Editing a minibinder against a Sel1 repeat family protein

The target was a Sel1 repeat family protein from Frankia canadensis.

Target sequence: MGDTDAMANLGLLLSTQWDPPDLAGARHWYERAADDGGHTGAMTNLGNLLADRWDPPDLPGARHWYERAAAVGDTDAMANLGLLLSTQWDPPDLAGARHWYERAAAVGDTDATANLGDRPRTT

Starting binder sequence: DEERERYYELLLEFIRKFSQDPEFQRRAVFKEFPEETKGLSDEEFKEFVRKNLPKIMKKHVEKQ

Co-folded model of the target and the binder:
């Protein structure tokens, strides 16, 4: 177990199981996992945190982290980036959203249904 | 501050040990919840941990 996995797990625990949630702590540890070790799951979770749970939402930050995860093939990040660009971005970037949805479908074609069904944001 | 940073570092250390050391896992949980975990099967213990992990971690770290 790499130290970056423990950091990502701490981020997830703080954001989803802690009472009250510690979103600042979660962000910090996700950022450490992503920056120090390139932890792709942490990048996608950072995107979700910043878009959907941060107050006010940090949509440019969410886009940044989704783009980094998508660049290394994370299909959840691709789908969530498509959703961000089409439904949260102002003005909507429909061409960008279509691109990322098509990339997610192309990469996950053989496993698309199972992968899409497991993702918290794209189910 | 330094106290909050130390708190997070202790949580991180707990997660590393907890995920990699079954004996530590059993000892840490039993120390804080002896009556609730005495005699549990492996499956019952796993379920107790799943339901109570933040509470377990907080108690362990706050006693350091």
């Amino acid at each position: 177990m790499g130290d970056t996995d423990a950091m990502a797990n701490l981020g997830l625990l703080l954001s989803t199981q802690w009472d009250p949630p510690d979103l600042a702590g979660a962000r910090h540890w996700y950022e450490r996992a992503a920056d120090d070790g390139g932890h792709t799951g942490a990048m996608t979770n950072l995107g979700n945190l910043l878009a959907d749970r941060w107050d006010p939402p940090d949509l440019p930050g969410a886009r940044h982290w989704y783009e980094r995860a998508a660049a290394v093939g994370d299909t959840d990040a691709m789908a969530n980036l498509g959703l961000l660009l089409s439904t949260q971005w102002d003005p909507p970037d429909l061409a960008g959203a279509r691109h990322w949805y098509e990339r997610a479908a192309a990469v996950g074609d053989t496993d698309a249904t199972a992968n899409l069904g497991d993702r918290p944001r794209t189910t | 501050d330094e106290e909050r940073e130390r708190y997070y570092e202790l949580l991180l250390e707990f997660i590393r040990k907890f995920s990699q050391d079954p004996e530590f896992q059993r000892r840490a949980v039993f120390k804080e919840f002896p009556e609730e975990t005495k005699g549990l099967s492996d499956e019952e213990f796993k379920e107790f941990v799943r339901k109570n992990l933040p509470k377990i971690m907080k108690k362990h770290v706050e006693k350091q």

Every structure and binding outcome described here was predicted by computation rather than measured.

Step 1. With proline in place of the binder's Leu12, asparagine in place of Ile15, isoleucine in place of Arg16 and glutamate in place of Met57, binding would probably be severely compromised. No reliable complex emerged. Leu12 and Ile15 had covered the target's Ala6 and Leu10, Met57 had touched its Leu13, and Arg16 had formed a salt bridge with its Asp3. Lost nonpolar surface, lost charge and a helix-breaking proline could all have contributed.

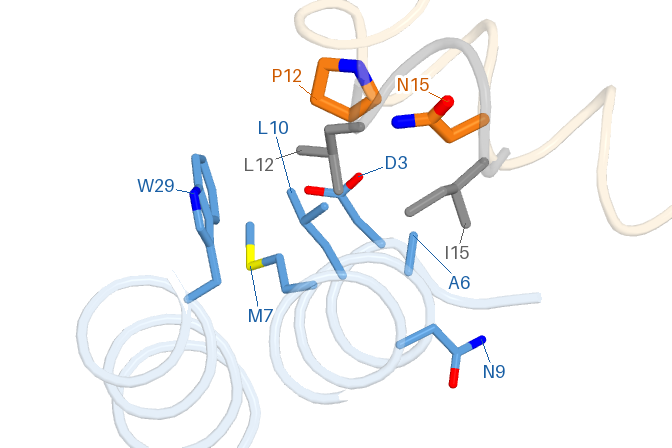
Binder Pro12 and Asn15 overlaid on the earlier pose near target Ala6, Leu10 and Trp29, with old side chains gray, new ones orange and target residues blue. In every panel, a dashed line is a polar contact in that particular model; only those that persist from model to model count as bonds in the text.

Step 2. Tryptophan in place of the binder's Tyr8, lysine in place of Glu9, valine in place of Leu12 and isoleucine in place of Lys58 left the running best with a large predicted advantage. The variant's position was uncertain. Tyr8 had packed against target Leu14 and Trp29 and hydrogen-bonded to Asp22, an arrangement tryptophan might not reproduce, but no edit could be singled out.

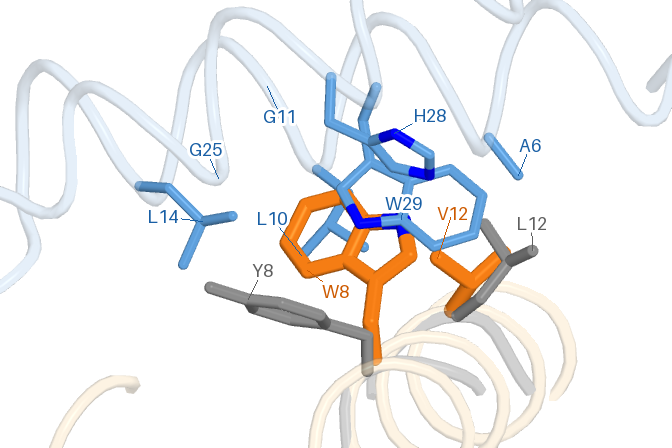
Binder Trp8 and Val12 overlaid on the earlier pose near target Leu10, Leu14 and Trp29.

Step 3. The variant with valine in place of Leu53 and leucine in place of Met57 was predicted to bind far worse, and could not be docked with confidence. Both original residues, on the binder's third helix, had rested against target Leu13. The replacements were also nonpolar, so reach or shape may have mattered.

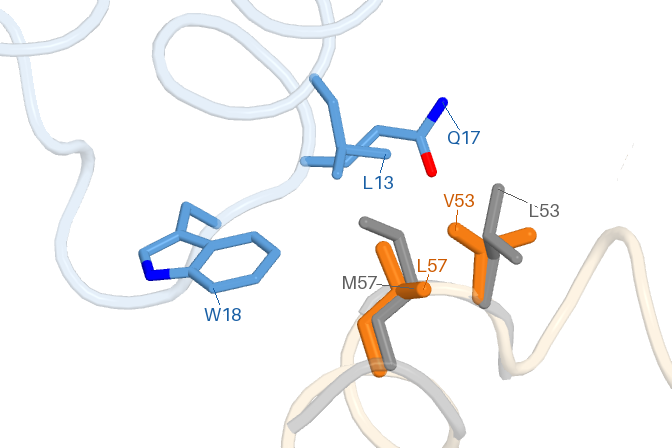
Binder Val53 and Leu57 overlaid on the earlier pose near target Leu13, Gln17 and Trp18.

Step 4. Given phenylalanine in place of the binder's Leu11 and glutamate in place of Gln20, binding would probably suffer greatly. No dependable arrangement was found. Leu11 had fitted against target Leu10 and Trp18, where a rigid ring might have been too bulky, whereas Gln20 had only grazed target Met1.

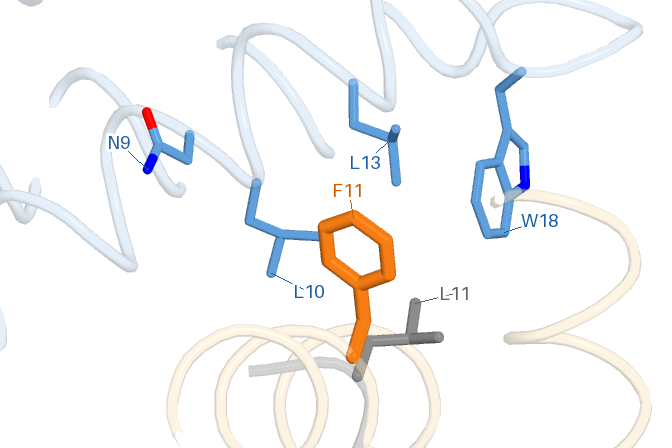
Binder Phe11 overlaid on the earlier pose near target Leu10 and Trp18.

Step 5. Against phenylalanine in place of the binder's Tyr7 and tyrosine in place of Lys58, the running best held a wide lead in predicted binding. The modelled complex was again unreliable. Tyr7 had brushed target Trp18 and Lys58 had lain against it, perhaps helped by a flexibility that tyrosine lacks.

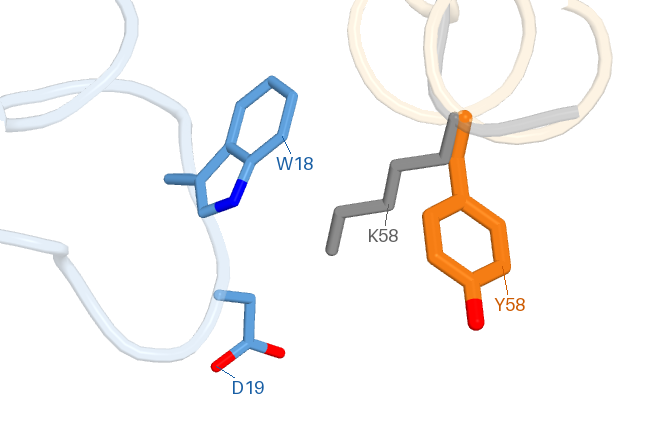
Binder Tyr58 overlaid on the earlier pose near target Trp18 and Asp19.

Step 6. The variant with valine in place of the binder's Leu12 and leucine in place of Phe14 was predicted to bind better, and became the running best. The smaller Val12 kept target Ala6, Leu10 and Trp29 but gave up Met7. Position 14 had no lasting target contact before or after. Elsewhere, binder Arg4 gained a salt bridge to target Asp22, binder Arg50 a backbone hydrogen bond with target Gln17, and binder Pro54 contact with target Leu13, suggesting that the binder had settled differently.

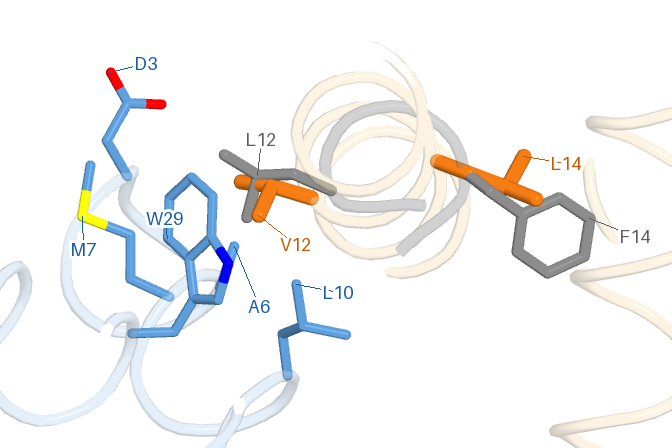
Binder Val12 and Leu14, with target Ala6, Leu10 and Trp29.

Step 7. If the binder carried phenylalanine in place of Val12 and lysine in place of Arg16, its binding would probably be much weaker. Phe12 reached target Asp3 and Met7 but lost Leu10, while Lys16 preserved the salt bridge to Asp3. Uncovering the nonpolar Leu10 may have been costly, although the contacts did not clearly explain so large a fall.

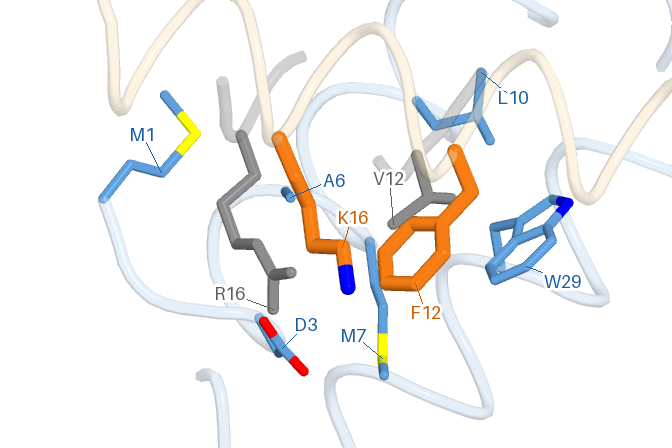
Binder Phe12 and Lys16, with target Asp3, Met7, Leu10 and Trp29.

Step 8. Phenylalanine in place of the binder's Val12, tyrosine in place of Ile15, lysine in place of Arg16 and threonine in place of Ser19 gave the variant the advantage in predicted binding, and all were carried forward. Phe12 now spanned target Asp3, Ala6, Met7, Leu10 and Trp29. Tyr15 retained target Ala6, Asn9 and Leu10 and extended to Leu13, while Thr19 lost serine's contact with target Met1. Binder Tyr8 shifted from target Leu14 toward Gly25 and His28, and binder Arg4 lost its salt bridge. Only Tyr15 and Thr19 distinguished this variant from step 7, so one or both had reversed the outcome, plausibly through the broader cover of the tyrosine ring.

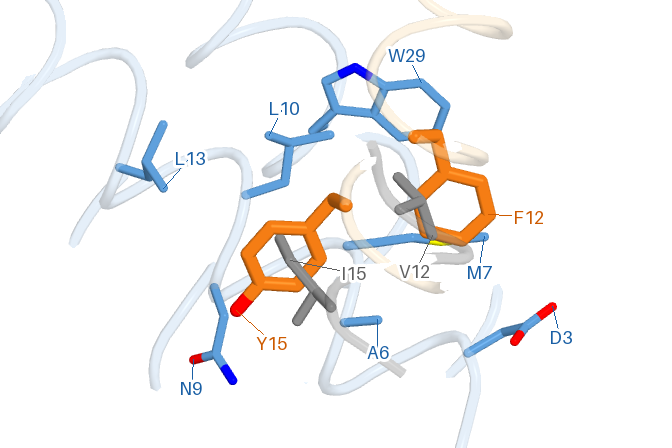
Binder Phe12 and Tyr15, with target Ala6, Met7, Leu10, Leu13 and Trp29.

Step 9. The variant with leucine in place of the binder's Tyr7, histidine in place of Tyr8, glutamine in place of Glu9 and lysine in place of Tyr15 was expected to bind far worse. Its placement was too uncertain to assign contacts. The edits removed Tyr8's hydrogen-bonding hydroxyl, the charge that paired Glu9 with target Arg32, and the ring covering target Leu10 and Leu13. Any of these losses might have mattered.

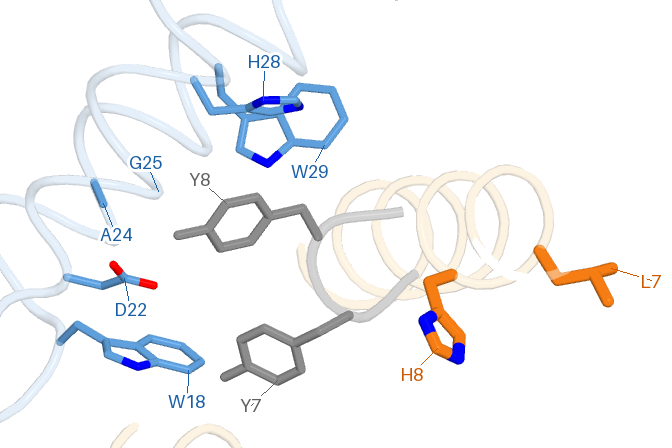
Binder Leu7 and His8 overlaid on the earlier pose near target Trp18, Asp22, His28 and Trp29.

Step 10. With arginine in place of the binder's Glu5, threonine in place of Glu9, alanine in place of Leu11 and tyrosine in place of Phe12, binding would probably be badly compromised. Arg5 made no persistent contact, Thr9 lost the salt bridge to target Arg32, and Ala11 no longer reached target Trp18. Tyr12 lost target Asp3 and Ala6. The thinner packing along the first helix was a likely contributor.

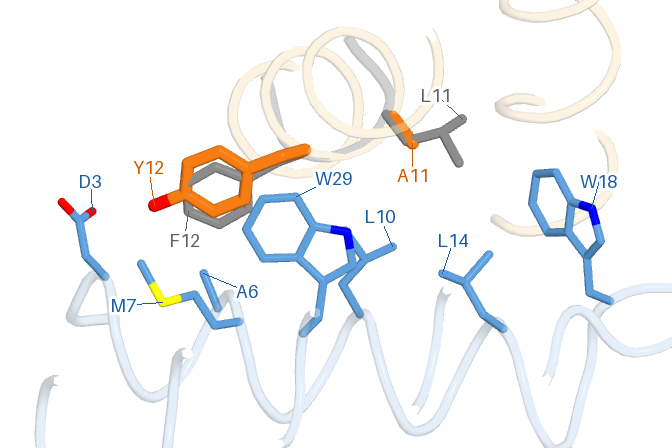
Binder Ala11 and Tyr12, with target Ala6, Leu10, Trp18 and Trp29.

Step 11. Lysine in place of both Gln25 and Arg27 of the binder, aspartate in place of Glu36 and glutamate in place of Lys46 put the variant ahead in predicted binding, and it became the running best. These positions lay in the second helix, a loop and the third helix. None held a stable contact with the target before or after, so contacts did not explain the gain.

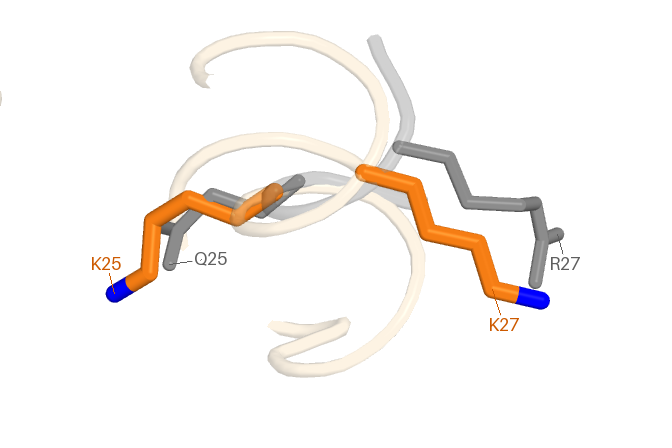
Binder Lys25 and Lys27, with no target residue near enough to be drawn.

Step 12. The variant with isoleucine in place of the binder's Arg50 and glutamine in place of Leu53 was predicted to bind much more weakly. Position 50 still only skimmed target Gln17. Gln53 stayed against target Leu13, but binder Pro54 lost its contact there. A polar amide was probably a poorer partner for that leucine.

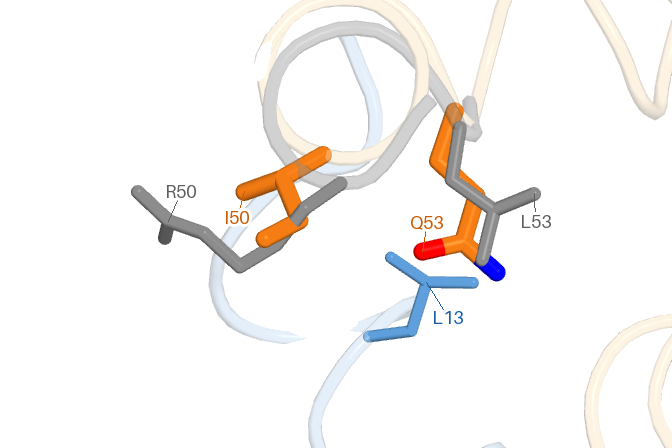
Binder Ile50 and Gln53, with target Leu13.

Step 13. If the binder had leucine in place of Tyr15, arginine in place of both Lys16 and Gln20, and alanine in place of Met57, binding would probably be greatly impaired. Leu15 fell short of target Leu13, Ala57 lost target Trp18, and binder Tyr8 slipped from target Gly25 and His28. Both arginines formed salt bridges with target Asp3, which apparently could not offset the lost packing.

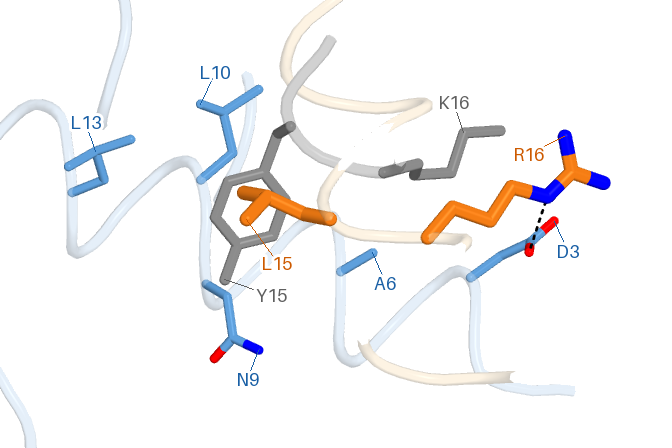
Binder Leu15 and Arg16, with target Asp3, Ala6, Leu10 and Leu13.

Step 14. Proline in place of the binder's Tyr8 and glutamate in place of Lys58 left the predicted advantage with the running best. Pro8 kept target Trp29 but lost His28 and the hydrogen bond to the Gly25 backbone, and it may have strained the helix. Glu58 still lay against target Trp18 and hydrogen-bonded to it, replacing lysine's bond to the backbone of target Asp19.

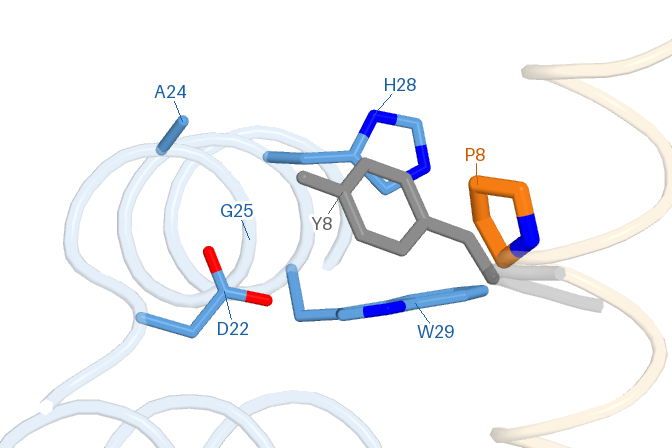
Binder Pro8, with target Gly25, His28 and Trp29.

Step 15. The variant with histidine in place of the binder's Arg4 and glutamate in place of Leu53 was expected to bind far worse. His4 gave up only glancing contacts with target Asp22 and Ala24. Glu53 remained against target Leu13, setting a charge beside a nonpolar side chain. Together with steps 3 and 12, this suggested that position 53 needed leucine's reach and hydrophobicity, although it was never edited alone.

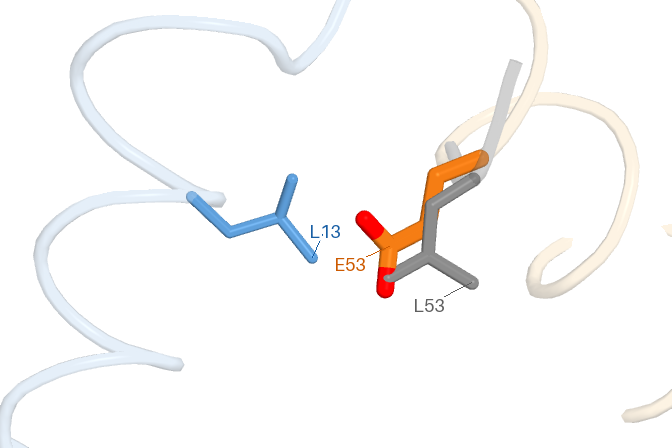
Binder Glu53, with target Leu13.

Step 16. With tryptophan in place of the binder's Glu9 and arginine in place of Lys16, binding would probably be about the same, and the running best was retained. Trp9 exchanged the salt bridge to target Arg32 for packing against Arg32 and Trp29, perhaps an even trade. Arg16 paired with target Asp3 as lysine had.

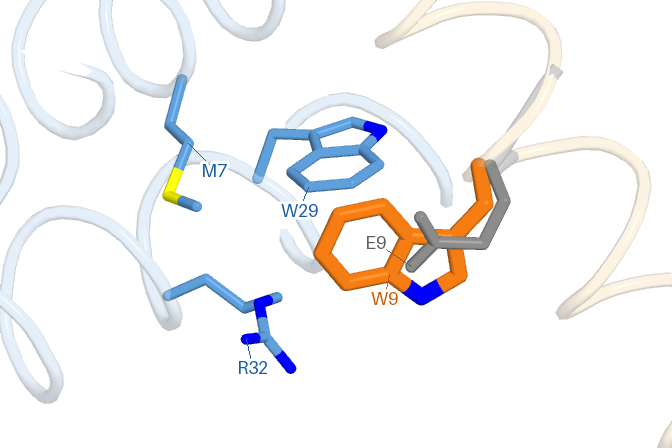
Binder Trp9, with target Met7, Trp29 and Arg32.

Step 17. Against lysine in place of the binder's Tyr8, arginine in place of Glu9, histidine in place of Arg50 and glutamine in place of Pro54, the running best kept the lead in predicted binding. Lys8 retained only target His28. Arg9 lost the salt bridge to target Arg32, which it would tend to repel, and His50 remained peripheral. Gln54 left target Leu13 and Gln17 and hydrogen-bonded to the Asp19 backbone, while binder Lys58 lost its own bond there.

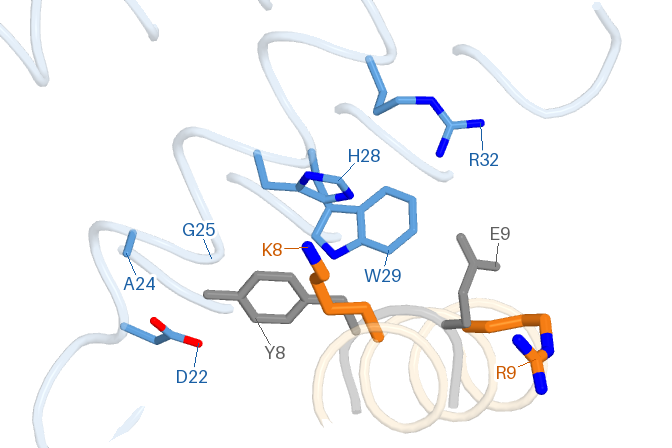
Binder Lys8 and Arg9, with target His28, Trp29 and Arg32.

The best design overall came from step 11 and combined the edits of steps 6, 8 and 11, with Phe12 superseding Val12. It was predicted to bind far better than the starting binder, through a confidently modelled interface.

Final binder sequence: DEERERYYELLFELYKKFTQDPEFKRKAVFKEFPEDTKGLSDEEFEEFVRKNLPKIMKKHVEKQ

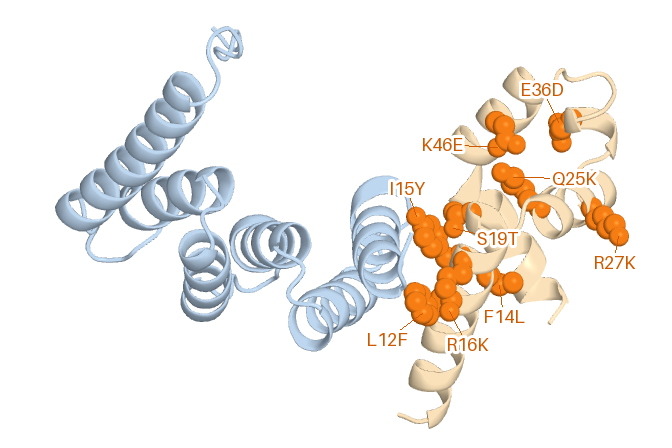
The final complex, with the target pale blue, the binder pale orange and side chains that differ from the start as orange spheres.

The predictions favored a binder whose first and third helices covered the target's nonpolar surface. On the first helix, they favored Tyr8 against target Gly25, His28 and Trp29, Leu11 against target Trp18, and the rings of Phe12 and Tyr15 over target Ala6 and Leu10. Phe12 was favored only in company with Tyr15 and Thr19. On the third helix, they favored nonpolar Leu53 and Pro54 against target Leu13, and long, flexible Met57 and Lys58 against target Trp18. Binder position 16 suited lysine or arginine opposite target Asp3, and position 9 suited glutamate or tryptophan beside target Arg32.

The predictions disfavored variants with proline in the first helix, polar or shorter side chains at position 53, reduced bulk at positions 11 and 57, a ring at position 11, or positive charge at position 9. Because every step combined edits, these preferences remained inferences rather than isolated effects.